# Changing a nanobody against a DUF2283 domain-containing protein

The target was a DUF2283 domain-containing protein from a Dehalococcoidia bacterium.

Target sequence: MQDQRAEYDEARDRLYVQLLDESVDNTVALDDRRSVDYTADGRIVGVQFAKPFAGGINLSGIPLARVVGALILQSGHKFRMVE

Starting nanobody, numbered sequentially: QVQLQESGGGLVEAGGSLRLSCLGSGLISILDYVGWFRQAPGKEREFVASIWIDTGGTNYADSVKGRFTISRDNAKNTVYLQMSSLKPEDTAVYYCAGLTTSFTPVWGQGTQVTVSS

The predicted pose of the binder on its target:
Amino acid sequence: MQDQRAEYDEARDRLYVQLLDESVDNTVALDDRRSVDYTADGRIVGVQFAKPFAGGINLSGIPLARVVGALILQSGHKFRMVE
Amino acid sequence: QVQLQESGGGLVEAGGSLRLSCLGSGLISILDYVGWFRQAPGKEREFVASIWIDTGGTNYADSVKGRFTISRDNAKNTVYLQMSSLKPEDTAVYYCAGLTTSFTPVWGQGTQVTVSS
Repeated sequence: MQDQRAEYDEARDRLYVQLLDESVDNTVALDDRRSVDYTADGRIVGVQFAKPFAGGINLSGIPLARVVGALILQSGHKFRMVE
Repeated sequence: QVQLQESGGGLVEAGGSLRLSCLGSGLISILDYVGWFRQAPGKEREFVASIWIDTGGTNYADSVKGRFTISRDNAKNTVYLQMSSLKPEDTAVYYCAGLTTSFTPVWGQGTQVTVSS
């Protein structure tokens, strides 16, 4: 089953990187552009990036950033990476 | 800085085979993850296959499973895409792209693959 993917909503300029196919219990905002979704027992469901095309993607401090970055590349969209 | 350069594209008849190469140069020790992508005219770029440089772990799009094989030769700084049982719908510009350990994407310039019926 496919449970890891990056999905880009071009109309809203939003990117969601899903790591688990499970219910979101809570969301932690890292900043205005980045948030992390968690299950009730603390596992990561996914990561949301606001306006990644307009503002770039910052992976610093993202949990499982290596896998998140690979899934973003697999999406085929050329996002600018920022710090 | 790291650069990627594709080669091996060309014209091939349906049912044929072709091997693409993705040569890395520059600061290649920071390259962590390499993938092949393709884009046909009027279509979005799509993922084809990928490989983790350290482990050799691979992933494939459903449309190419069983026909294409990605591999690496770390001594030659090269990632290969072996394409077999080619179909006209495989016609596209093929790109290699990589992700560095600092999450910087690097794209090649592309190589044309044309599969005639």

All structures and binding outcomes here were computed, and none was measured.

## Variant 1

Binder asparagine 59 was changed to lysine and phenylalanine 103 to isoleucine. Asn59 had grazed target Gln74, while Phe103 lay against target Leu59, Ala65 and Arg66. Following these changes, predicted binding was enhanced, and this variant became the incumbent.

Lys59 hydrogen-bonded to Gln74, Ile103 kept Leu59 and Ala65 but lost Arg66, and binder Leu99 picked up target Ala70. Lysine's longer reach plausibly helped, although neither change was tested alone.

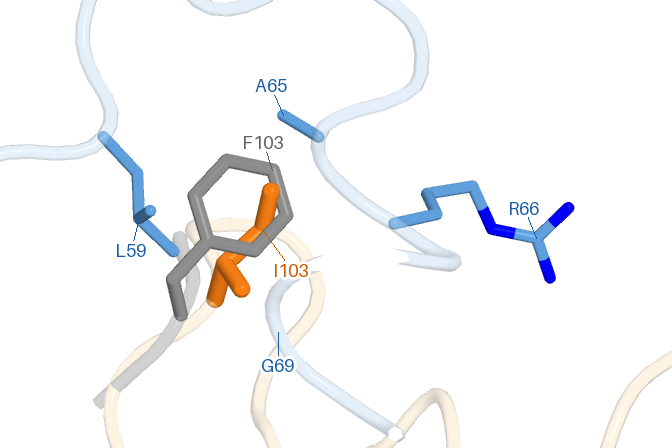
Phenylalanine 103 (old side chain, gray) to isoleucine (new, orange), with target Leu59, Ala65, Arg66 and Gly69 in blue. Only one of the repeated predictions is pictured each time, with dashes for its possible hydrogen bonds; a bond that most other predictions lack is treated as absent in the text.

## Variant 2

Binder tyrosine 33 went to threonine, serine 50 to tyrosine and proline 105 to aspartate. Tyr33 had covered target Ala70 and Leu73 and hydrogen-bonded to Gln74, which Ser50 brushed. Pro105 had rested on target Met81.

Modeling suggested much looser binding than the incumbent's, with no reliable placement. Threonine probably could not span tyrosine's contacts, and aspartate would put a charge beside nonpolar methionine.

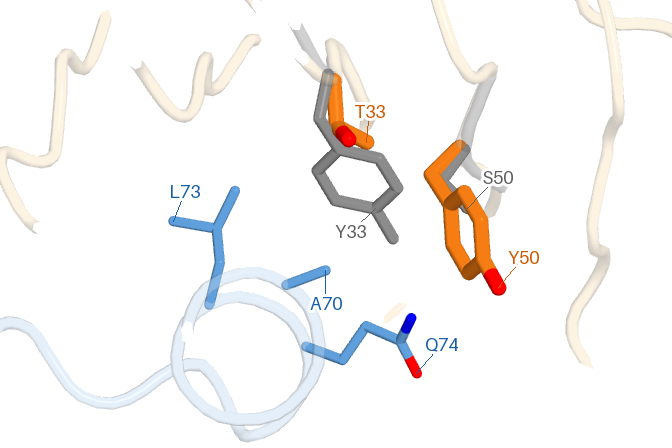
Tyrosine 33 to threonine and serine 50 to tyrosine, overlaid on the earlier pose beside target Ala70, Leu73 and Gln74.

## Variant 3

The binder changes were tryptophan 52 to methionine, lysine 59 to serine and isoleucine 103 to valine. Trp52 had contacted target Arg66 and Ala70, Lys59 target Gln74, and Ile103 target Leu59 and Ala65.

The substitutions sharply reduced predicted affinity and left the pose uncertain. All three side chains shrank, possibly weakening several contacts at once.

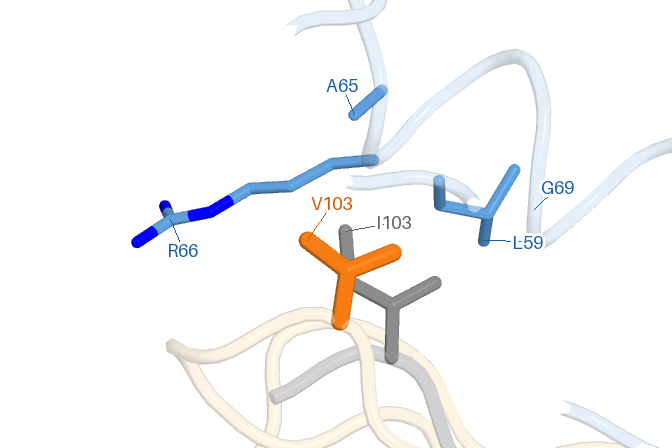
Isoleucine 103 to valine, near target Leu59, Ala65 and Arg66.

## Variant 4

Binder lysine 59 went to arginine, leucine 99 to phenylalanine and proline 105 to isoleucine. Lys59 had bonded to target Gln74, Leu99 had touched target Gly69, Ala70 and Leu73, and Pro105 target Met81.

This set fell far short of the incumbent in the prediction. Three larger residues may have crowded the interface, but no dependable structure emerged to single one out.

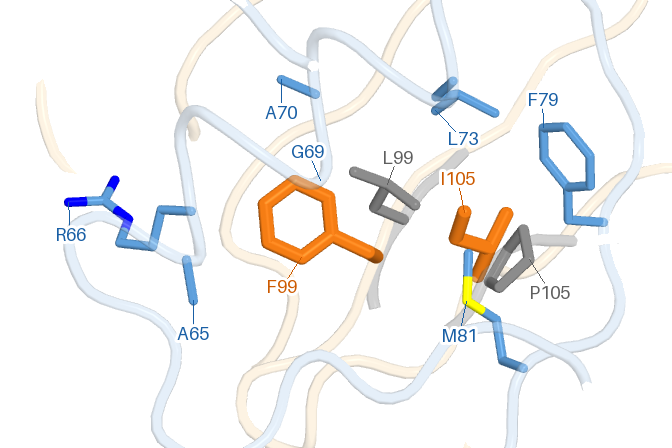
Leucine 99 to phenylalanine and proline 105 to isoleucine, near target Gly69, Leu73 and Met81.

## Variant 5

Binder tyrosine 33 was changed to valine and isoleucine 103 back to phenylalanine. Tyr33 had engaged target Ala70, Leu73 and Gln74, and Ile103 target Leu59 and Ala65. With both in place, modeled binding was much weaker than the incumbent's.

Phe103 regained target Arg66, but Val33 reached only Ala70. Binder Ala97 also lost Leu73, and binder Leu99 lost Ala70. Removing tyrosine's ring and hydroxyl seemed the likelier cause, despite a new hydrogen bond from binder Ser50 to Gln74.

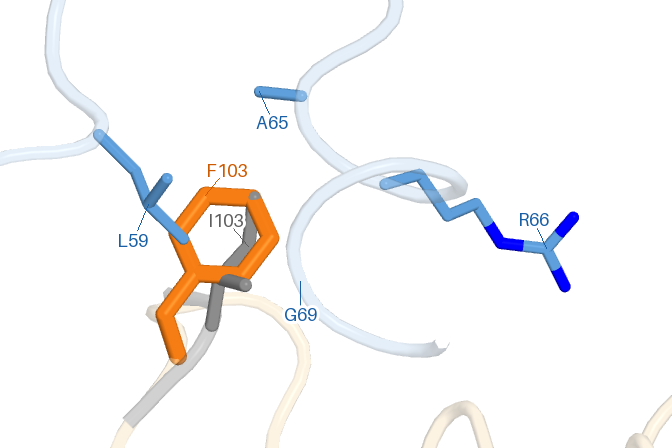
Isoleucine 103 to phenylalanine, near target Leu59, Ala65 and Arg66.

## Variant 6

Binder tyrosine 33 went to leucine, glycine 98 to glutamine and isoleucine 103 to leucine. Tyr33 had bonded to target Gln74, Gly98 had skimmed target Leu73, and Ile103 had met target Leu59 and Ala65.

Following these changes, predicted binding dropped steeply, with no trustworthy pose. Leucine's side chain cannot hydrogen-bond, and glutamine may not have fitted in glycine's space.

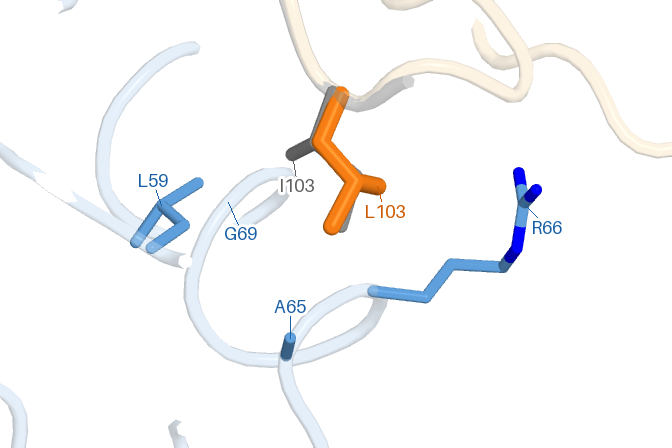
Isoleucine 103 to leucine, near target Leu59, Ala65 and Arg66.

## Variant 7

The binder changes were tyrosine 33 to leucine and alanine 97 to tryptophan. Both old residues had leaned on target Leu73.

The model indicated far looser binding than the incumbent's and settled on no clear arrangement. Losing tyrosine's hydrogen bond, forcing a bulky ring against Leu73, or both could have been responsible.

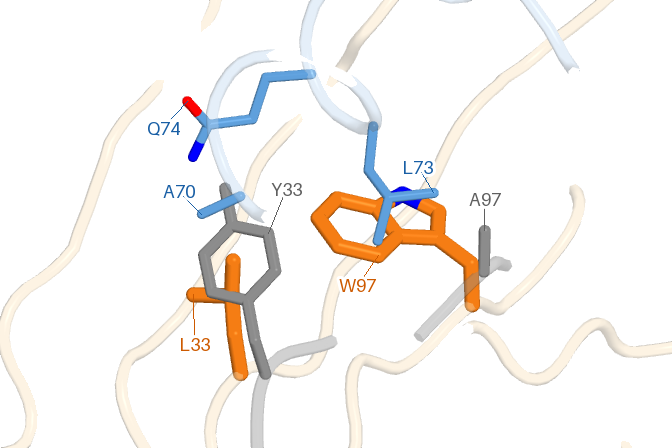
Tyrosine 33 to leucine and alanine 97 to tryptophan, near target Ala70, Leu73 and Gln74.

## Variant 8

Binder aspartate 32 went to proline, serine 50 to tyrosine and aspartate 54 to asparagine. Both aspartates had formed salt bridges with target Arg66, while Ser50 had grazed target Gln74.

These substitutions greatly reduced computed affinity, leaving the complex ill-defined. Stripping away the negative charges around the arginine was a plausible cause.

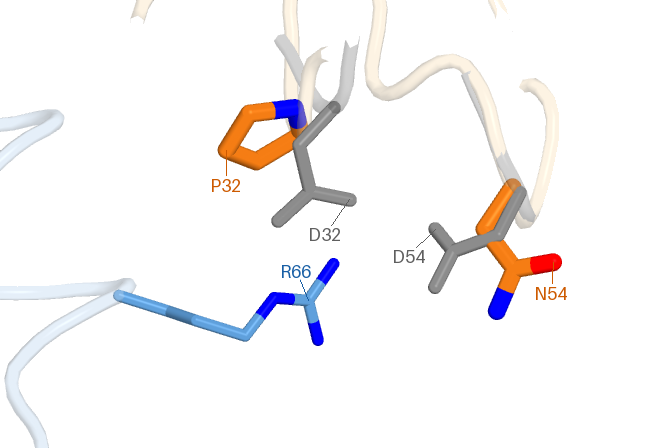
Aspartate 32 to proline and aspartate 54 to asparagine, overlaid on the earlier pose beside target Arg66.

## Variant 9

Binder aspartate 32 was changed to glutamate, aspartate 54 to serine and leucine 99 to isoleucine. The aspartates had paired with target Arg66, and Leu99 had lain along target Gly69, Ala70 and Leu73.

The set was predicted to underperform the incumbent badly and could not be placed reliably. Glutamate kept the charge but perhaps not the geometry, and serine could not form a salt bridge.

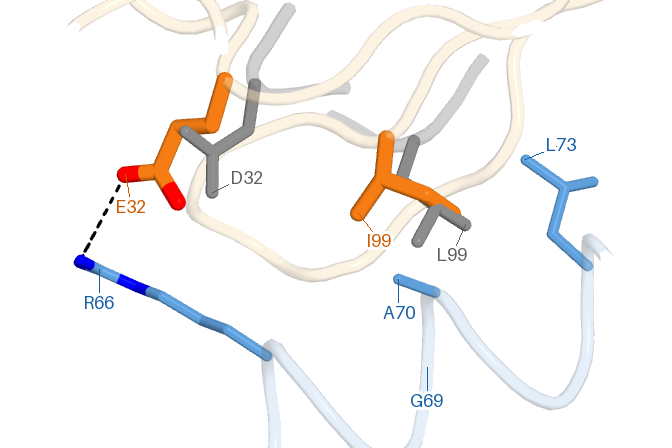
Leucine 99 to isoleucine and aspartate 32 to glutamate, near target Arg66, Gly69, Ala70 and Leu73.

## Variant 10

Binder isoleucine 28 went to threonine, isoleucine 103 to phenylalanine and proline 105 to threonine. Ile28 had lacked a steady partner, Ile103 had touched target Leu59 and Ala65, and Pro105 target Met81. With these in place, predicted binding was stronger, and this variant replaced the incumbent.

Phe103 added target Arg66, Thr105 kept Met81 and Thr28 stayed uninvolved, while binder Leu99 lost target Ala70 and Leu73. The ring's broader coverage may have helped, though it had not rescued variant 5, and these mixed contacts did not fully explain the gain.

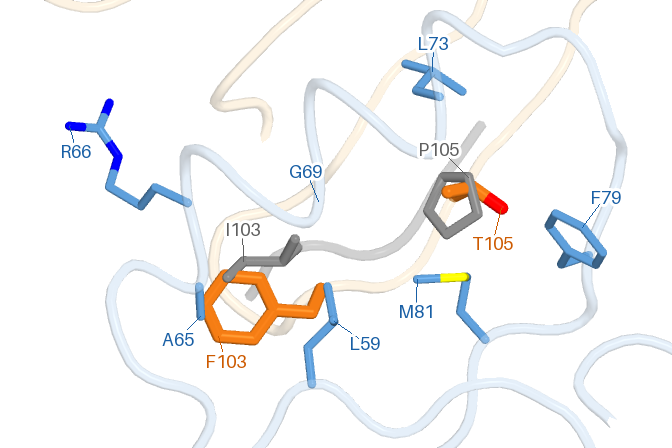
Isoleucine 103 to phenylalanine and proline 105 to threonine, near target Leu59, Arg66 and Met81.

## Variant 11

The binder changes were isoleucine 53 to serine, leucine 99 to phenylalanine and threonine 101 to asparagine. Only Leu99 had held a steady contact, with target Gly69. Following these changes, modeled binding improved, and all three were carried forward.

Phe99 spanned target Gly69, Ala70 and Met81, Asn101 brushed target Glu83, and Ser53 found no lasting partner. Elsewhere, binder Phe103 gained Gly69 and Met81, and Lys59 settled against target Gln74, while binder Ala97 and Thr105 lost their packing. The target helix's small glycine and alanine probably left room for a ring. Since Phe99 also appeared in variant 4, any benefit apparently depended on the accompanying residues.

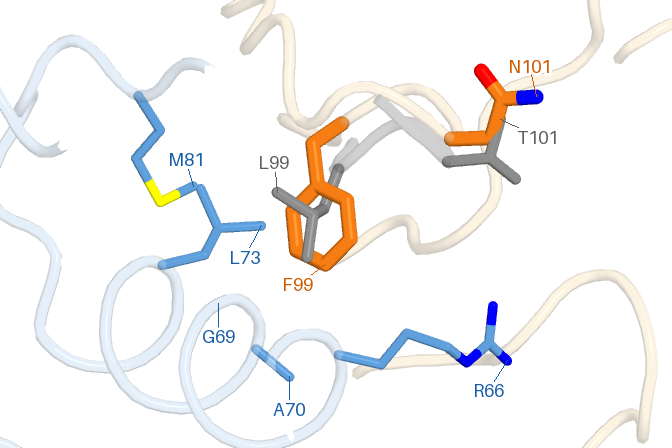
Leucine 99 to phenylalanine and threonine 101 to asparagine, near target Gly69, Ala70 and Met81.

## Variant 12

Binder phenylalanine 99 went to isoleucine, phenylalanine 103 to leucine and threonine 105 to isoleucine. Both rings had touched target Gly69 and Met81, among others, while Thr105 had skimmed target Leu73, Phe79 and Met81. The modeled complex suggested much looser binding than the incumbent's.

Ile99 traded Met81 for Leu73, and Leu103 kept only target Leu59, Ala65 and Arg66. Binder Phe37 and Arg45 lost target Gly76. Ile105 pressed against Leu73 and Met81, but apparently could not make up for the rings' broad surfaces.

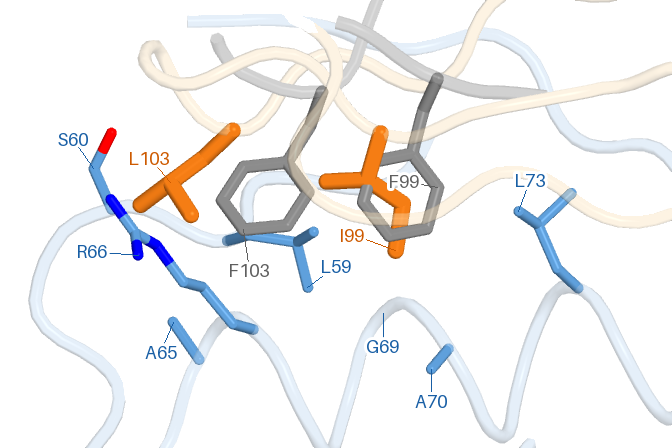
Phenylalanine 103 to leucine and phenylalanine 99 to isoleucine, near target Leu59, Arg66, Gly69 and Leu73.

## Variant 13

Binder tyrosine 33 was changed to proline, glycine 98 to arginine and serine 102 to glycine. Tyr33 had engaged target Ala70, Leu73 and Gln74, Gly98 had grazed Leu73, and Ser102 target Val82 and Glu83.

The substitutions cut predicted affinity severely, and no credible pose remained. Besides removing tyrosine's contacts, they may have reshaped the loop backbones.

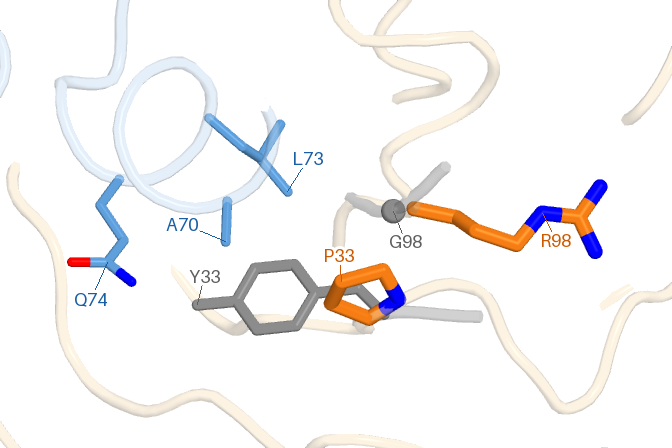
Tyrosine 33 to proline and glycine 98 to arginine, overlaid on the earlier pose beside target Ala70, Leu73 and Gln74.

## Variant 14

Binder tyrosine 33 went to methionine, serine 50 to threonine and serine 102 to valine. Tyr33 had hydrogen-bonded to target Gln74, which Ser50 brushed, and Ser102 had lightly met target Val82 and Glu83.

This set trailed far behind the incumbent in the prediction, with its orientation unresolved. Methionine offered neither a flat ring nor a hydroxyl, which probably mattered.

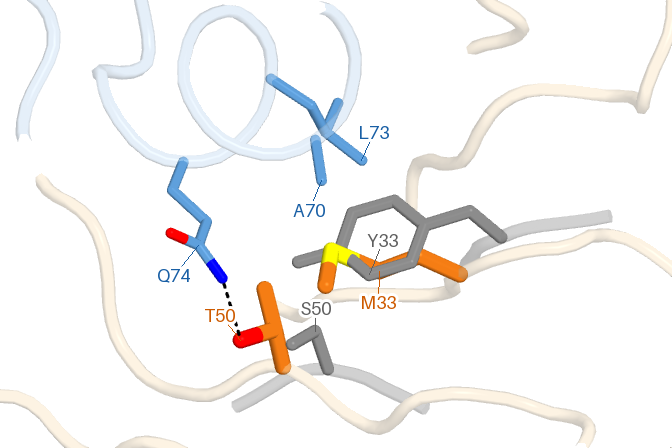
Tyrosine 33 to methionine and serine 50 to threonine, near target Ala70, Leu73 and Gln74.

## Variant 15

The binder changes were aspartate 54 to phenylalanine, phenylalanine 99 to valine and serine 102 to alanine. Asp54 had paired with target Arg66, Phe99 had covered target Gly69, Ala70 and Met81, and Ser102 had skirted the target's C-terminus.

With these in place, expected binding was far weaker and the pose doubtful. Losing a salt bridge and a ring together was the likely reason.

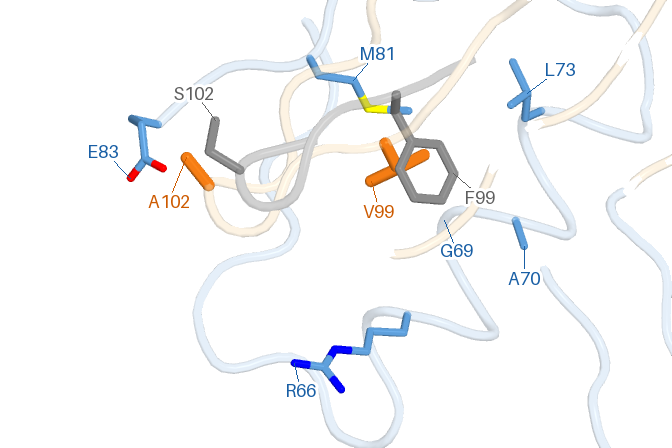
Phenylalanine 99 to valine and serine 102 to alanine, near target Gly69, Met81 and Glu83.

## Variant 16

Binder glycine 98 went to tryptophan, serine 102 to glycine and threonine 104 to serine. Their contacts had been glancing: Gly98 with target Leu73, Ser102 with target Val82 and Glu83, and Thr104 with target Met81.

Following these changes, computed binding fell sharply, without a convincing placement. Such light contacts did not explain the drop, though tryptophan may have distorted CDR3.

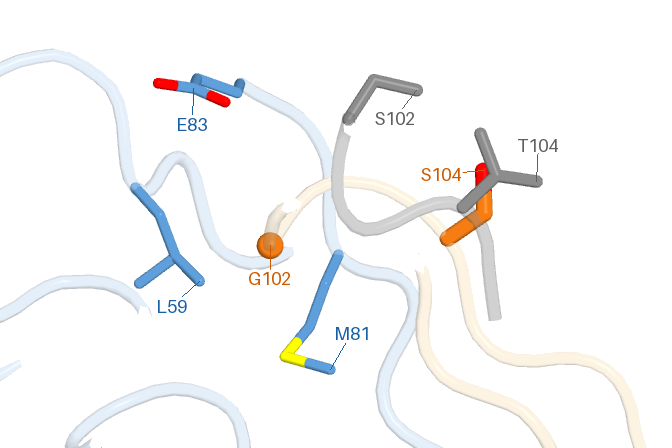
Serine 102 to glycine and threonine 104 to serine, overlaid on the earlier pose beside target Leu59, Met81 and Glu83.

## Variant 17

Binder aspartate 32 was changed to threonine, serine 50 to glycine and threonine 105 to glycine. Asp32 had formed a salt bridge with target Arg66, Ser50 had grazed target Gln74, and Thr105 target Leu73, Phe79 and Met81. The modeled complex suggested far looser binding than the incumbent's.

Thr32 scarcely reached Arg66, Gly50 had no stable contact, and binder Phe103 lost target Gly69 and Met81. Gly105 made a backbone-to-backbone hydrogen bond with Met81, seemingly too little to offset the lost salt bridge and packing.

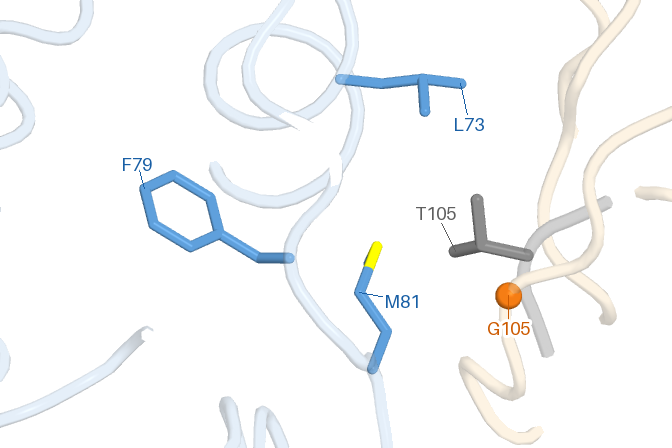
Threonine 105 to glycine, near target Leu73, Phe79 and Met81.

## What the target wants from a binder

The best design was variant 11, which also carried the changes retained from variants 1 and 10. It was predicted to bind far better than the start.

Final sequence: QVQLQESGGGLVEAGGSLRLSCLGSGLTSILDYVGWFRQAPGKEREFVASIWSDTGGTKYADSVKGRFTISRDNAKNTVYLQMSSLKPEDTAVYYCAGFTNSFTTVWGQGTQVTVSS

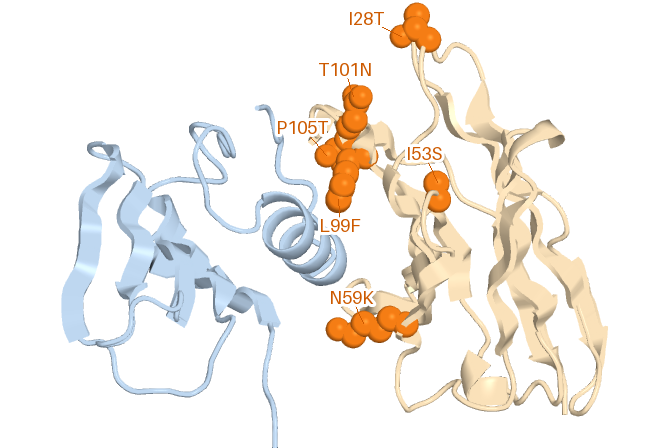
The final complex, with the target pale blue, the binder pale orange and side chains differing from the start as orange spheres.

The predictions favored aspartates at binder positions 32 and 54 to pair with target Arg66, with Trp52 alongside. They favored Tyr33 for covering target Ala70 and Leu73, and both Tyr33 and Lys59 for hydrogen-bonding to target Gln74. In CDR3, Phe99 and Phe103 together bridged the target helix and Met81. Framework Phe37, Arg45, Phe47 and Trp107 met the target between Leu73 and Lys78 but were never varied.

The predictions argued against replacing binder Tyr33, neutralizing either aspartate, shrinking the paired phenylalanines, or adding bulk at Ala97 or Gly98. Because every variant combined changes, each of these preferences remained an inference.